The target was glutaredoxin from Blochmannia, and the binder was a nanobody (VHH), numbered sequentially along its chain.

Target sequence: MSYDIVIYTKKNCPYCDRAKFFLVEQSLIFKEIVLSDDKSDPAYLEMYNRSKGCVTVPQVFINNNHVGGSDDLLKLGRNRKDLEQLLK

Starting nanobody: QVQLVESGGGSVQAGGSLRLSCAASGNTSSLYRMGWFRQGPGKEREGVASIRLSTGSTYYTDSVKGRFTISQDNAKNTIYLQMNSLKPEDTAMYFCAGVAVTNINSPSFEVEFYWGRGTQVTVSS

The predicted pose of the binder on its target:
Amino acid sequence: MSYDIVIYTKKNCPYCDRAKFFLVEQSLIFKEIVLSDDKSDPAYLEMYNRSKGCVTVPQVFINNNHVGGSDDLLKLGRNRKDLEQLLK
Amino acid sequence: QVQLVESGGGSVQAGGSLRLSCAASGNTSSLYRMGWFRQGPGKEREGVASIRLSTGSTYYTDSVKGRFTISQDNAKNTIYLQMNSLKPEDTAMYFCAGVAVTNINSPSFEVEFYWGRGTQVTVSS
Repeated sequence: MSYDIVIYTKKNCPYCDRAKFFLVEQSLIFKEIVLSDDKSDPAYLEMYNRSKGCVTVPQVFINNNHVGGSDDLLKLGRNRKDLEQLLK
Repeated sequence: QVQLVESGGGSVQAGGSLRLSCAASGNTSSLYRMGWFRQGPGKEREGVASIRLSTGSTYYTDSVKGRFTISQDNAKNTIYLQMNSLKPEDTAMYFCAGVAVTNINSPSFEVEFYWGRGTQVTVSS
């Protein structure tokens, strides 16, 4: 793979679905980590640490750079050059 | 509401082939894309292949390019994943995904992902 994209999500999450749709429309492959309702799920701690304190979904990472949530991802995508720089 | 039903999973030796199918039913007129994700033991669910239903345009994750082919039969509301030259690392639960989109030209467009229950693919060395 020439890039690595990870998104943390939950079930029944419209903002998660919008973020995933954006990635799909850019022809970008991603890994999805679906958080459970159990706050002891190790994936919650992982998301919190990688995002330096975020506790909500979605959270998107491109090549280990924290992009943020759905709105942050869509804002990034308004300028394809910025998105392409992160994909390098 | 959209229902997705996968079939075609099973066990095969390395180098073998399998063909997965995913049939969509319910309110399928809103489906924009369909595709495949997979989840291996102890791994995240990852995208494998996707097809835009209106154009037939496809894309694949790098690890399956040249080995896997996604296709569609719109008359049957069905997509397929032809998996050739299978490797043990392809062992995973394969999930069909469908993306429904409404009001796509509006700032308030709505997106919903639908998922099948998965079909197991096991590749032994």

All structures and binding effects described here came from computation, and none was measured.

The first variant combined F109Q and V111K in CDR3 and was predicted to bind far worse than the starting design. F109 had rested against target R18 and F21, with a backbone hydrogen bond to R18, while V111 lay against target D17 and F21. The variant could not be placed reliably on the target. Putting polar side chains at both positions probably removed hydrophobic cover from F21, although the cost could not be assigned to either substitution.

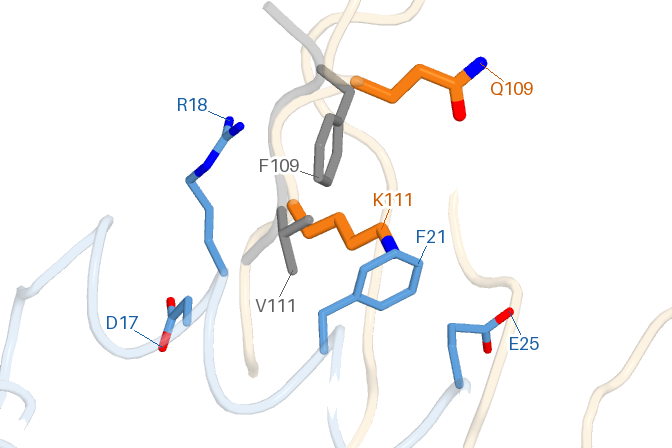
F109Q and V111K laid onto the earlier design's pose near target D17, R18, F21 and E25, with old side chains in gray, new ones in orange and target residues in blue. Each close-up shows one of several predicted models, with close polar atoms joined by dashes; some don't hold up in repeat predictions, and the text doesn't count them.

R33L in CDR1, paired with P107D in CDR3, also gave a much poorer predicted binder. Binder R33 had touched target V24 and formed a salt bridge with target E25, whereas P107 only grazed target R18. No dependable complex emerged. Leucine cannot make that salt bridge, which makes R33L a plausible cause, but replacing a rigid proline may also have disturbed the loop.

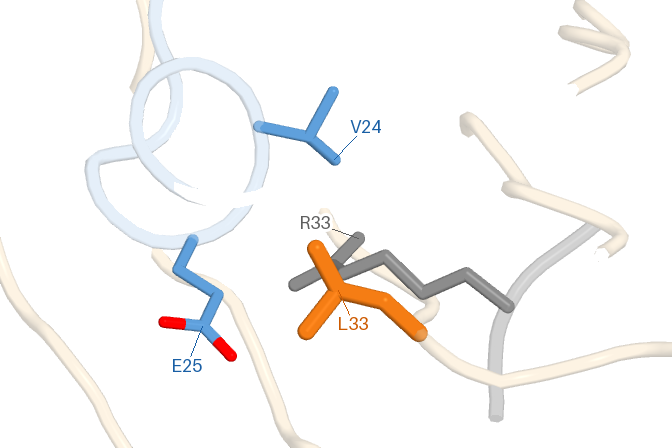
R33L beside target V24 and E25.

Together, Y32R in CDR1 and E112K in CDR3 were expected to hurt binding greatly. Binder Y32 had leaned on target F21 and E25 and hydrogen-bonded to E25, while E112 made only marginal contact with target D17. Both substitutions put positive charge near an acidic target residue, yet the binding mode became uncertain. Charge pairing alone was apparently not enough, perhaps because arginine was a poor replacement for the ring beside F21.

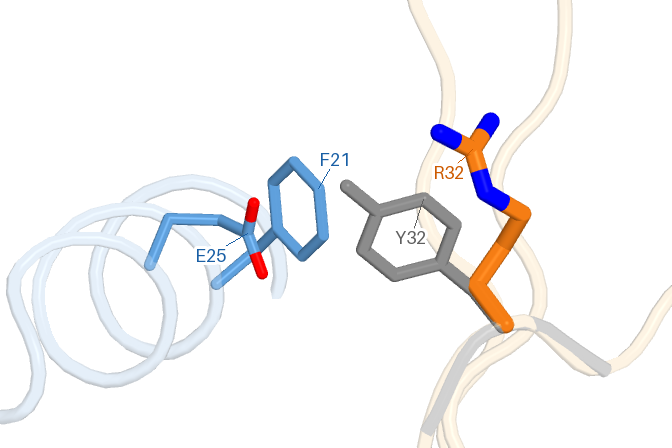
Y32R laid onto the earlier design's pose, with target F21 and E25.

Y32H on its own was predicted to strengthen binding. Histidine kept the contact with target F21 and the hydrogen bond to target E25, though it no longer packed against E25 as tyrosine had. Binder R52 in CDR2 also gained a salt bridge with E25. The smaller ring may have preserved the useful chemistry while leaving more room around the glutamate. This variant replaced the starting design as the incumbent.

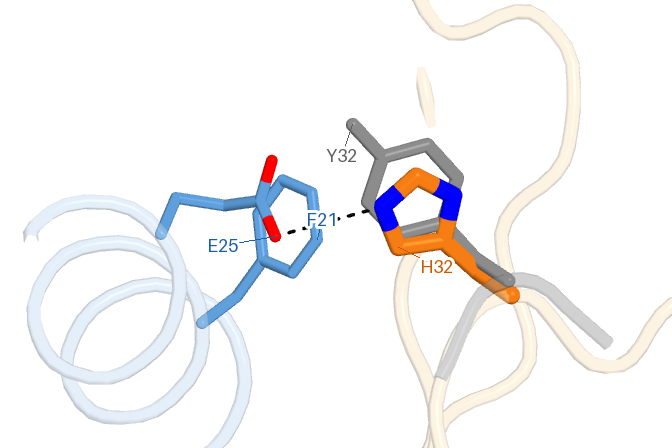
Y32H next to target F21 and E25.

The CDR3 substitution V99Q was predicted to weaken binding severely. V99 had been one of the nonpolar side chains gathered around target F21, and with glutamine there the model settled on no trustworthy arrangement. A longer side chain ending in an amide likely fitted badly in a spot suited to a compact, hydrophobic valine.

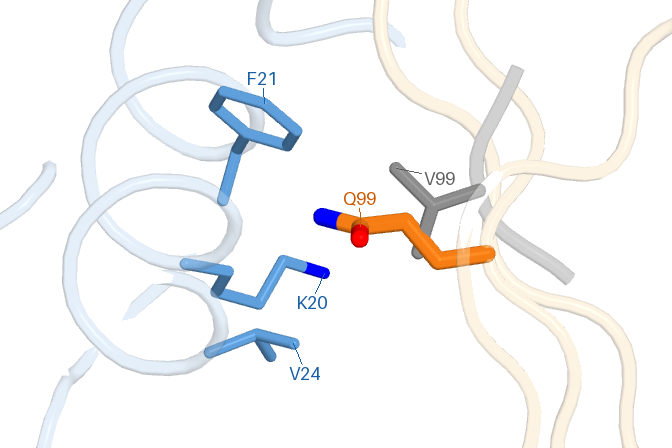
V99Q with target K20, F21 and V24.

With Y59Q in CDR2, the nanobody was a poorer predicted binder than the incumbent. Y59 had lain across target V24, S27 and I29 and donated a hydrogen bond to the backbone of V24. Glutamine retained only the contact with S27. It can form hydrogen bonds too, but it seemed to lack the reach and broad face that let tyrosine span this stretch from helix into loop.

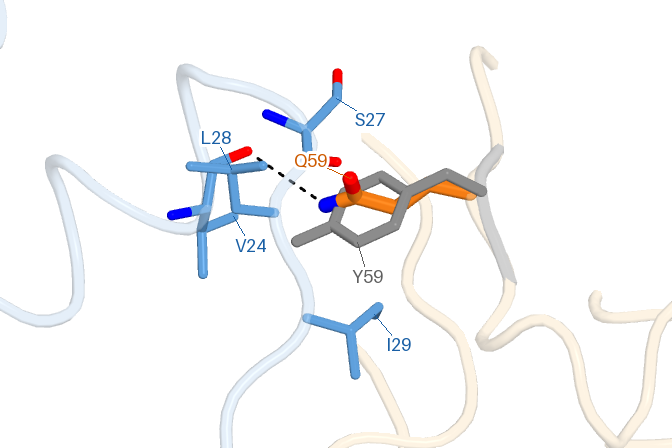
Y59Q alongside target V24, S27, L28 and I29.

F113Y, in CDR3, was predicted to bind much worse. F113 had nestled against target D17, K20 and F21, and its backbone hydrogen-bonded to D17. Adding just a hydroxyl left the complex without a credible pose. The hydroxyl may have been crowded or buried without a partner, but there were no new contacts from which to check this.

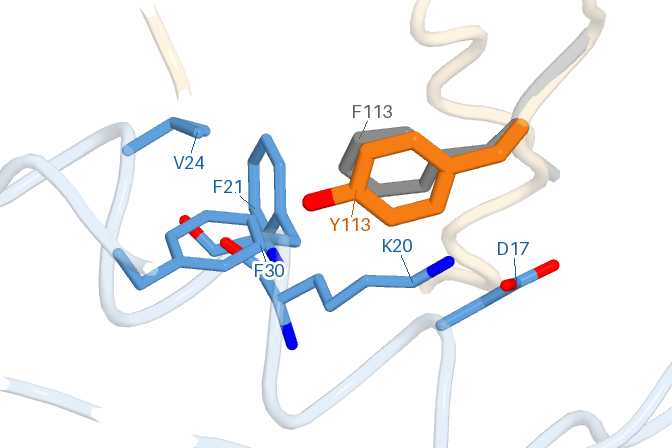
F113Y laid onto the earlier design's pose among target D17, K20, F21, V24 and F30.

Returning to CDR1, H32L was expected to hurt binding badly. Leucine still touched target F21 but could not hydrogen-bond to target E25. Elsewhere, binder V111 gained contact with target R18, and binder Y59 stopped packing against target V24. Since tyrosine and histidine had both reached E25, the result suggested that position 32 needed a suitably placed hydrogen-bond donor as well as contact with F21.

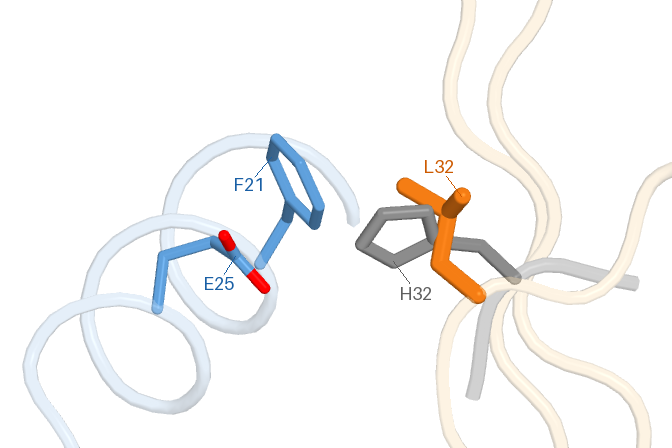
H32L beside target F21 and E25.

A variant carrying V99Y and F109W, both in CDR3, was a far poorer predicted binder. Both original residues had contacted target F21, and F109 had also engaged target R18. The modelled complex was too uncertain to give new contacts. Enlarging two side chains around the same target ring may have overcrowded it, though this variant did not separate their effects.

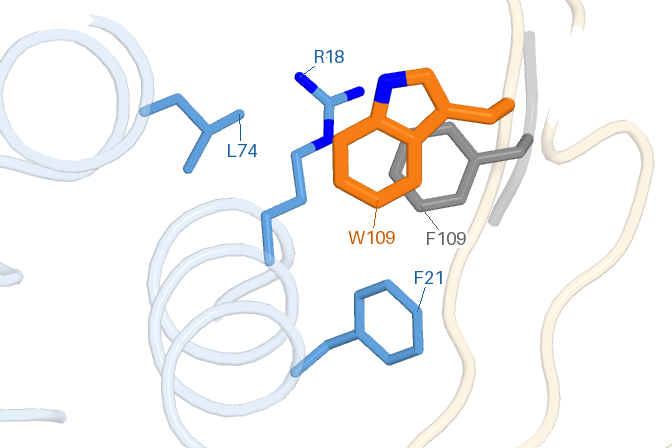
F109W with target R18, F21 and L74.

R52Q in CDR2 was predicted to weaken binding. The arginine had formed the salt bridge with target E25 that appeared alongside Y32H, whereas the shorter, neutral glutamine made no lasting contact with the target. The loss was consistent with a benefit from positive charge near E25, and the incumbent kept R52.

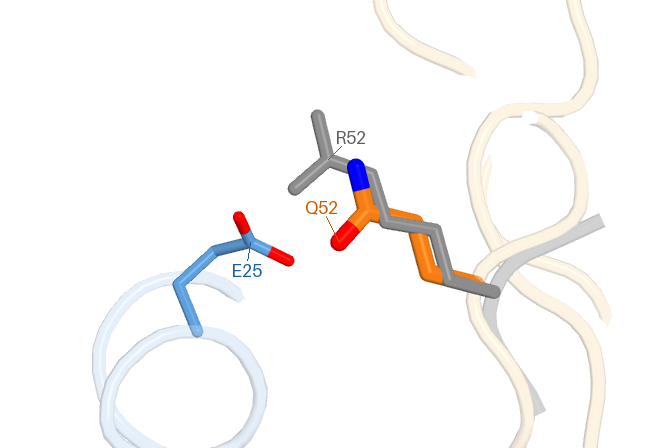
R52Q and target E25.

Next came F109S in CDR3, which was predicted to bind far worse. The phenylalanine's contacts with target R18 and F21 gave way to a complex with no well-defined placement. Serine keeps the backbone that had hydrogen-bonded to R18, so the likelier problem was that its very short side chain could not cover F21 or support the loop in the same way.

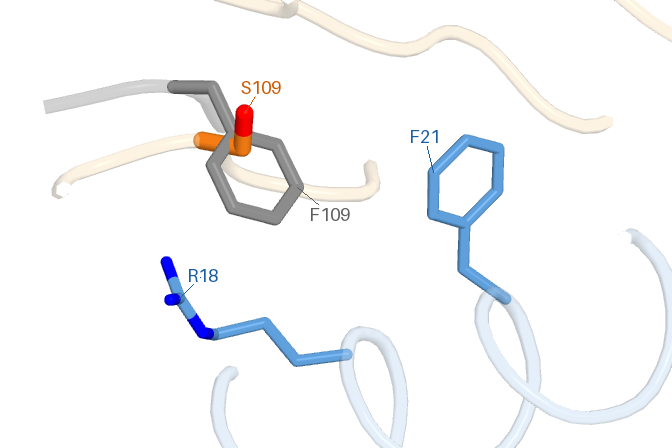
F109S laid onto the earlier design's pose near target R18 and F21.

F113L, also in CDR3, was expected to hurt binding to a large degree. Phenylalanine had fitted against target D17, K20 and F21, but the leucine variant yielded no reliable model of the complex. Hydrophobicity alone therefore seemed insufficient here. Taken with F113Y, this pointed to a site sensitive to side-chain shape and to where any polar group sat.

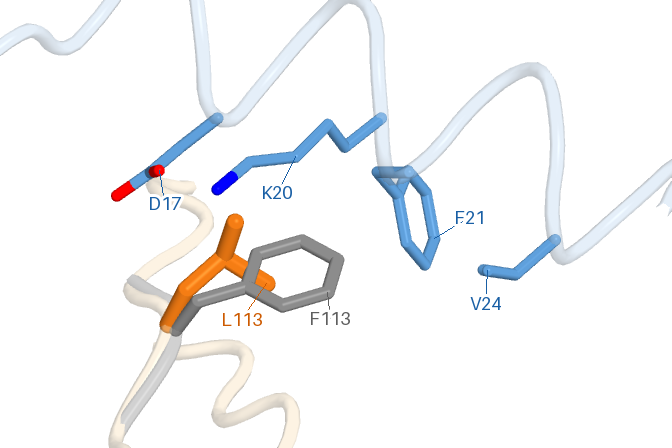
F113L laid onto the earlier design's pose, with target D17, K20, F21 and V24.

The CDR3 pair I104L and E112T made a better predicted binder. I104 had only brushed target F21, while leucine made full contact with it. T112, like the glutamate before it, had little contact with target D17, but the substitution removed a negative charge near that aspartate. Closer packing, reduced repulsion or both could explain the gain. The salt bridge from binder R52 to target E25 disappeared, so that bridge was evidently not essential. Both substitutions passed into the new incumbent.

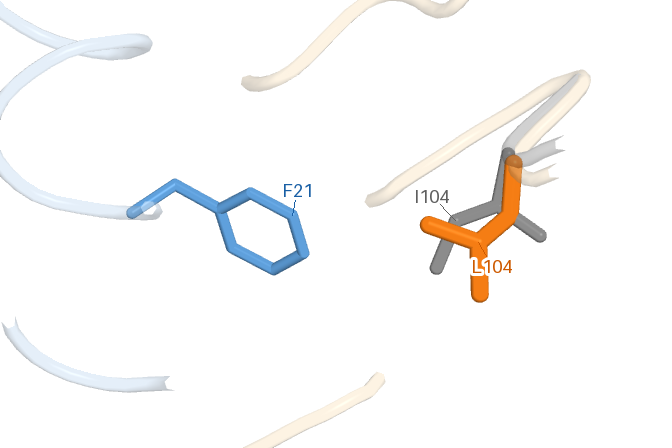
I104L beside target F21.

On that background, F113W was predicted to strengthen binding further. Tryptophan kept the contacts with target D17 and K20, gave up the one with F21, and reached target V24 and F30. The hydrogen bond from the binder's backbone to D17 was replaced by one from the side chain to the backbone of D17. Binder Y59 also picked up contact with target L28. The indole appeared to offer what tyrosine and leucine had not, a broad ring with an NH positioned to find a partner. This variant became the incumbent.

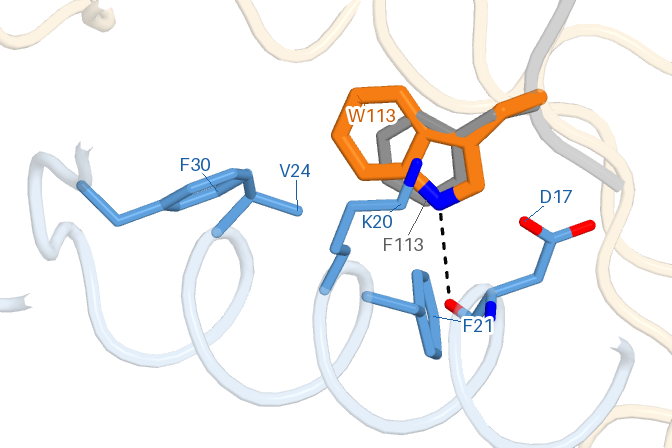
F113W among target D17, K20, F21, V24 and F30.

V111L in CDR3 was predicted to bind much worse. In the incumbent, V111 sat against target D17, R18 and F21, and with leucine the nanobody's position on the target became doubtful. Both residues are hydrophobic, so the extra length or different branching was the probable difficulty, suggesting a tight fit against the target helix.

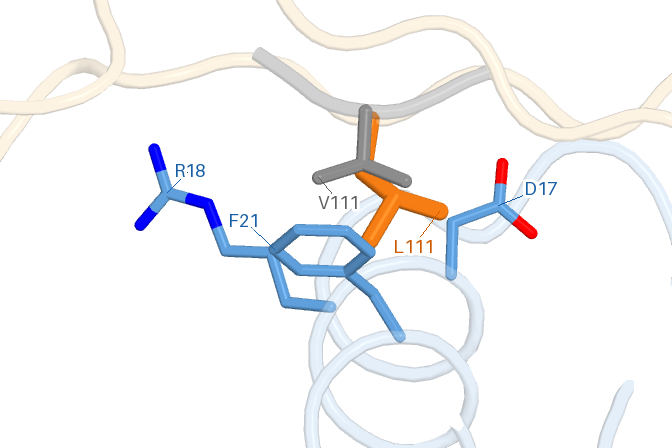
V111L laid onto the earlier design's pose near target D17, R18 and F21.

Combining S108Q and F109K in CDR3 left predicted binding about the same. Neither serine nor glutamine at 108 contacted the target consistently. K109 kept the contact with target F21 but lost the backbone hydrogen bond to target R18. Lysine's long hydrocarbon stretch may have stood in for the ring in a way serine could not, although the accompanying substitution and the changed background limited that comparison. The incumbent was retained.

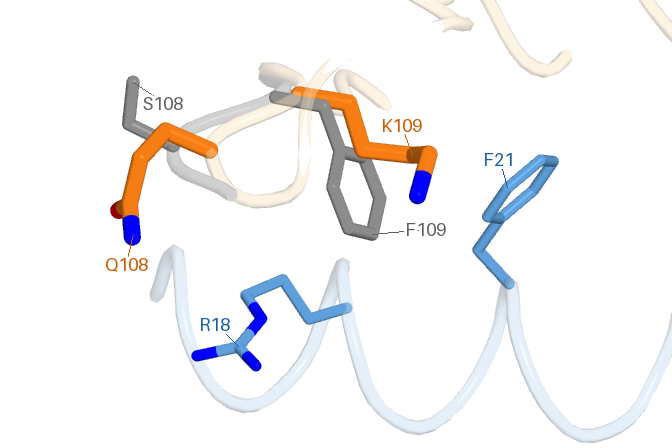
S108Q and F109K with target R18 and F21.

V99Y, this time alone, was predicted to weaken binding greatly. Tyrosine kept the CDR3 valine's contact with target F21, added one with target V24 and hydrogen-bonded to target E25. However, binder H32 lost its hold on both F21 and E25, and binder Y59 lost its hydrogen bond to the V24 backbone. The large ring seemed to make its own contacts by displacing those of its neighbors. As with glutamine, a longer side chain was a poor substitute for valine.

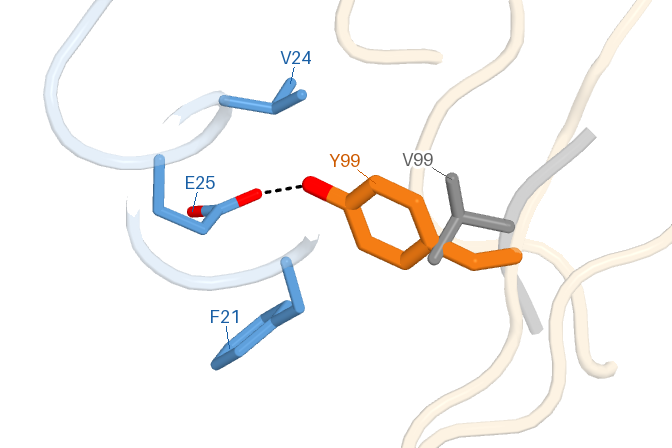
V99Y beside target F21, V24 and E25.

The best design overall carried Y32H, I104L, E112T and F113W. It was predicted to bind far better than the starting nanobody, with a confidently modelled interface.

Final nanobody: QVQLVESGGGSVQAGGSLRLSCAASGNTSSLHRMGWFRQGPGKEREGVASIRLSTGSTYYTDSVKGRFTISQDNAKNTIYLQMNSLKPEDTAMYFCAGVAVTNLNSPSFEVTWYWGRGTQVTVSS

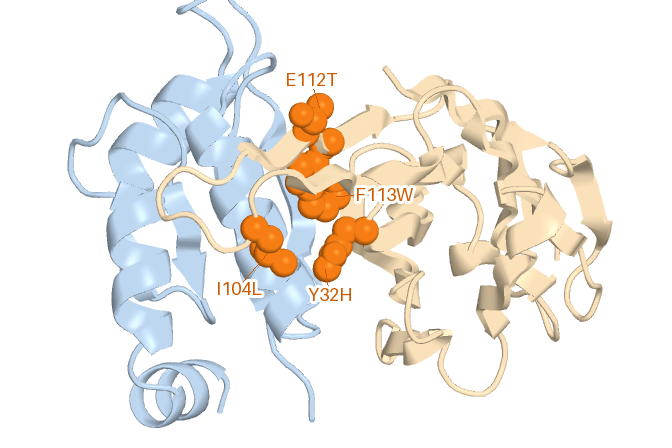
The whole final complex, with the target in pale blue, the binder in pale orange and the side chains that differ from the start as orange spheres.

The predictions favored a binder that surrounded target F21 with closely fitted, mostly nonpolar side chains, here H32, V99, V101, L104, F109 and V111. Binder positions 99 and 111 did best with compact valine. Position 109 suited phenylalanine, and tolerated lysine in one paired variant. At 113, tryptophan was preferred, spanning target D17, K20, V24 and F30 while hydrogen-bonding to the target backbone. Leucine at 104 and neutral threonine at 112 were favored as a pair.

Around target E25, the models favored polar partners from the binder: histidine at 32, the salt-bridging R33, and arginine over glutamine at 52, even though the R52 bridge did not persist. Binder Y59 was better than glutamine at linking the V24 backbone to the target loop from S27 to I29. The binder's framework supplied the rest, with F37, E44, E46 and T61 against target I29, F30, K31 and I33, and the backbones of G47 and R45 hydrogen-bonded to those of target F30 and E32. R45 also formed a salt bridge with E32. These framework positions were never varied, so their preferences remained untested.

The predictions argued against longer side chains at binder positions 99 and 111, serine at 109, tyrosine or leucine at 113, and loss of the hydrogen bond from position 32. They also warned against adding contacts at the expense of the existing network around target F21 and E25.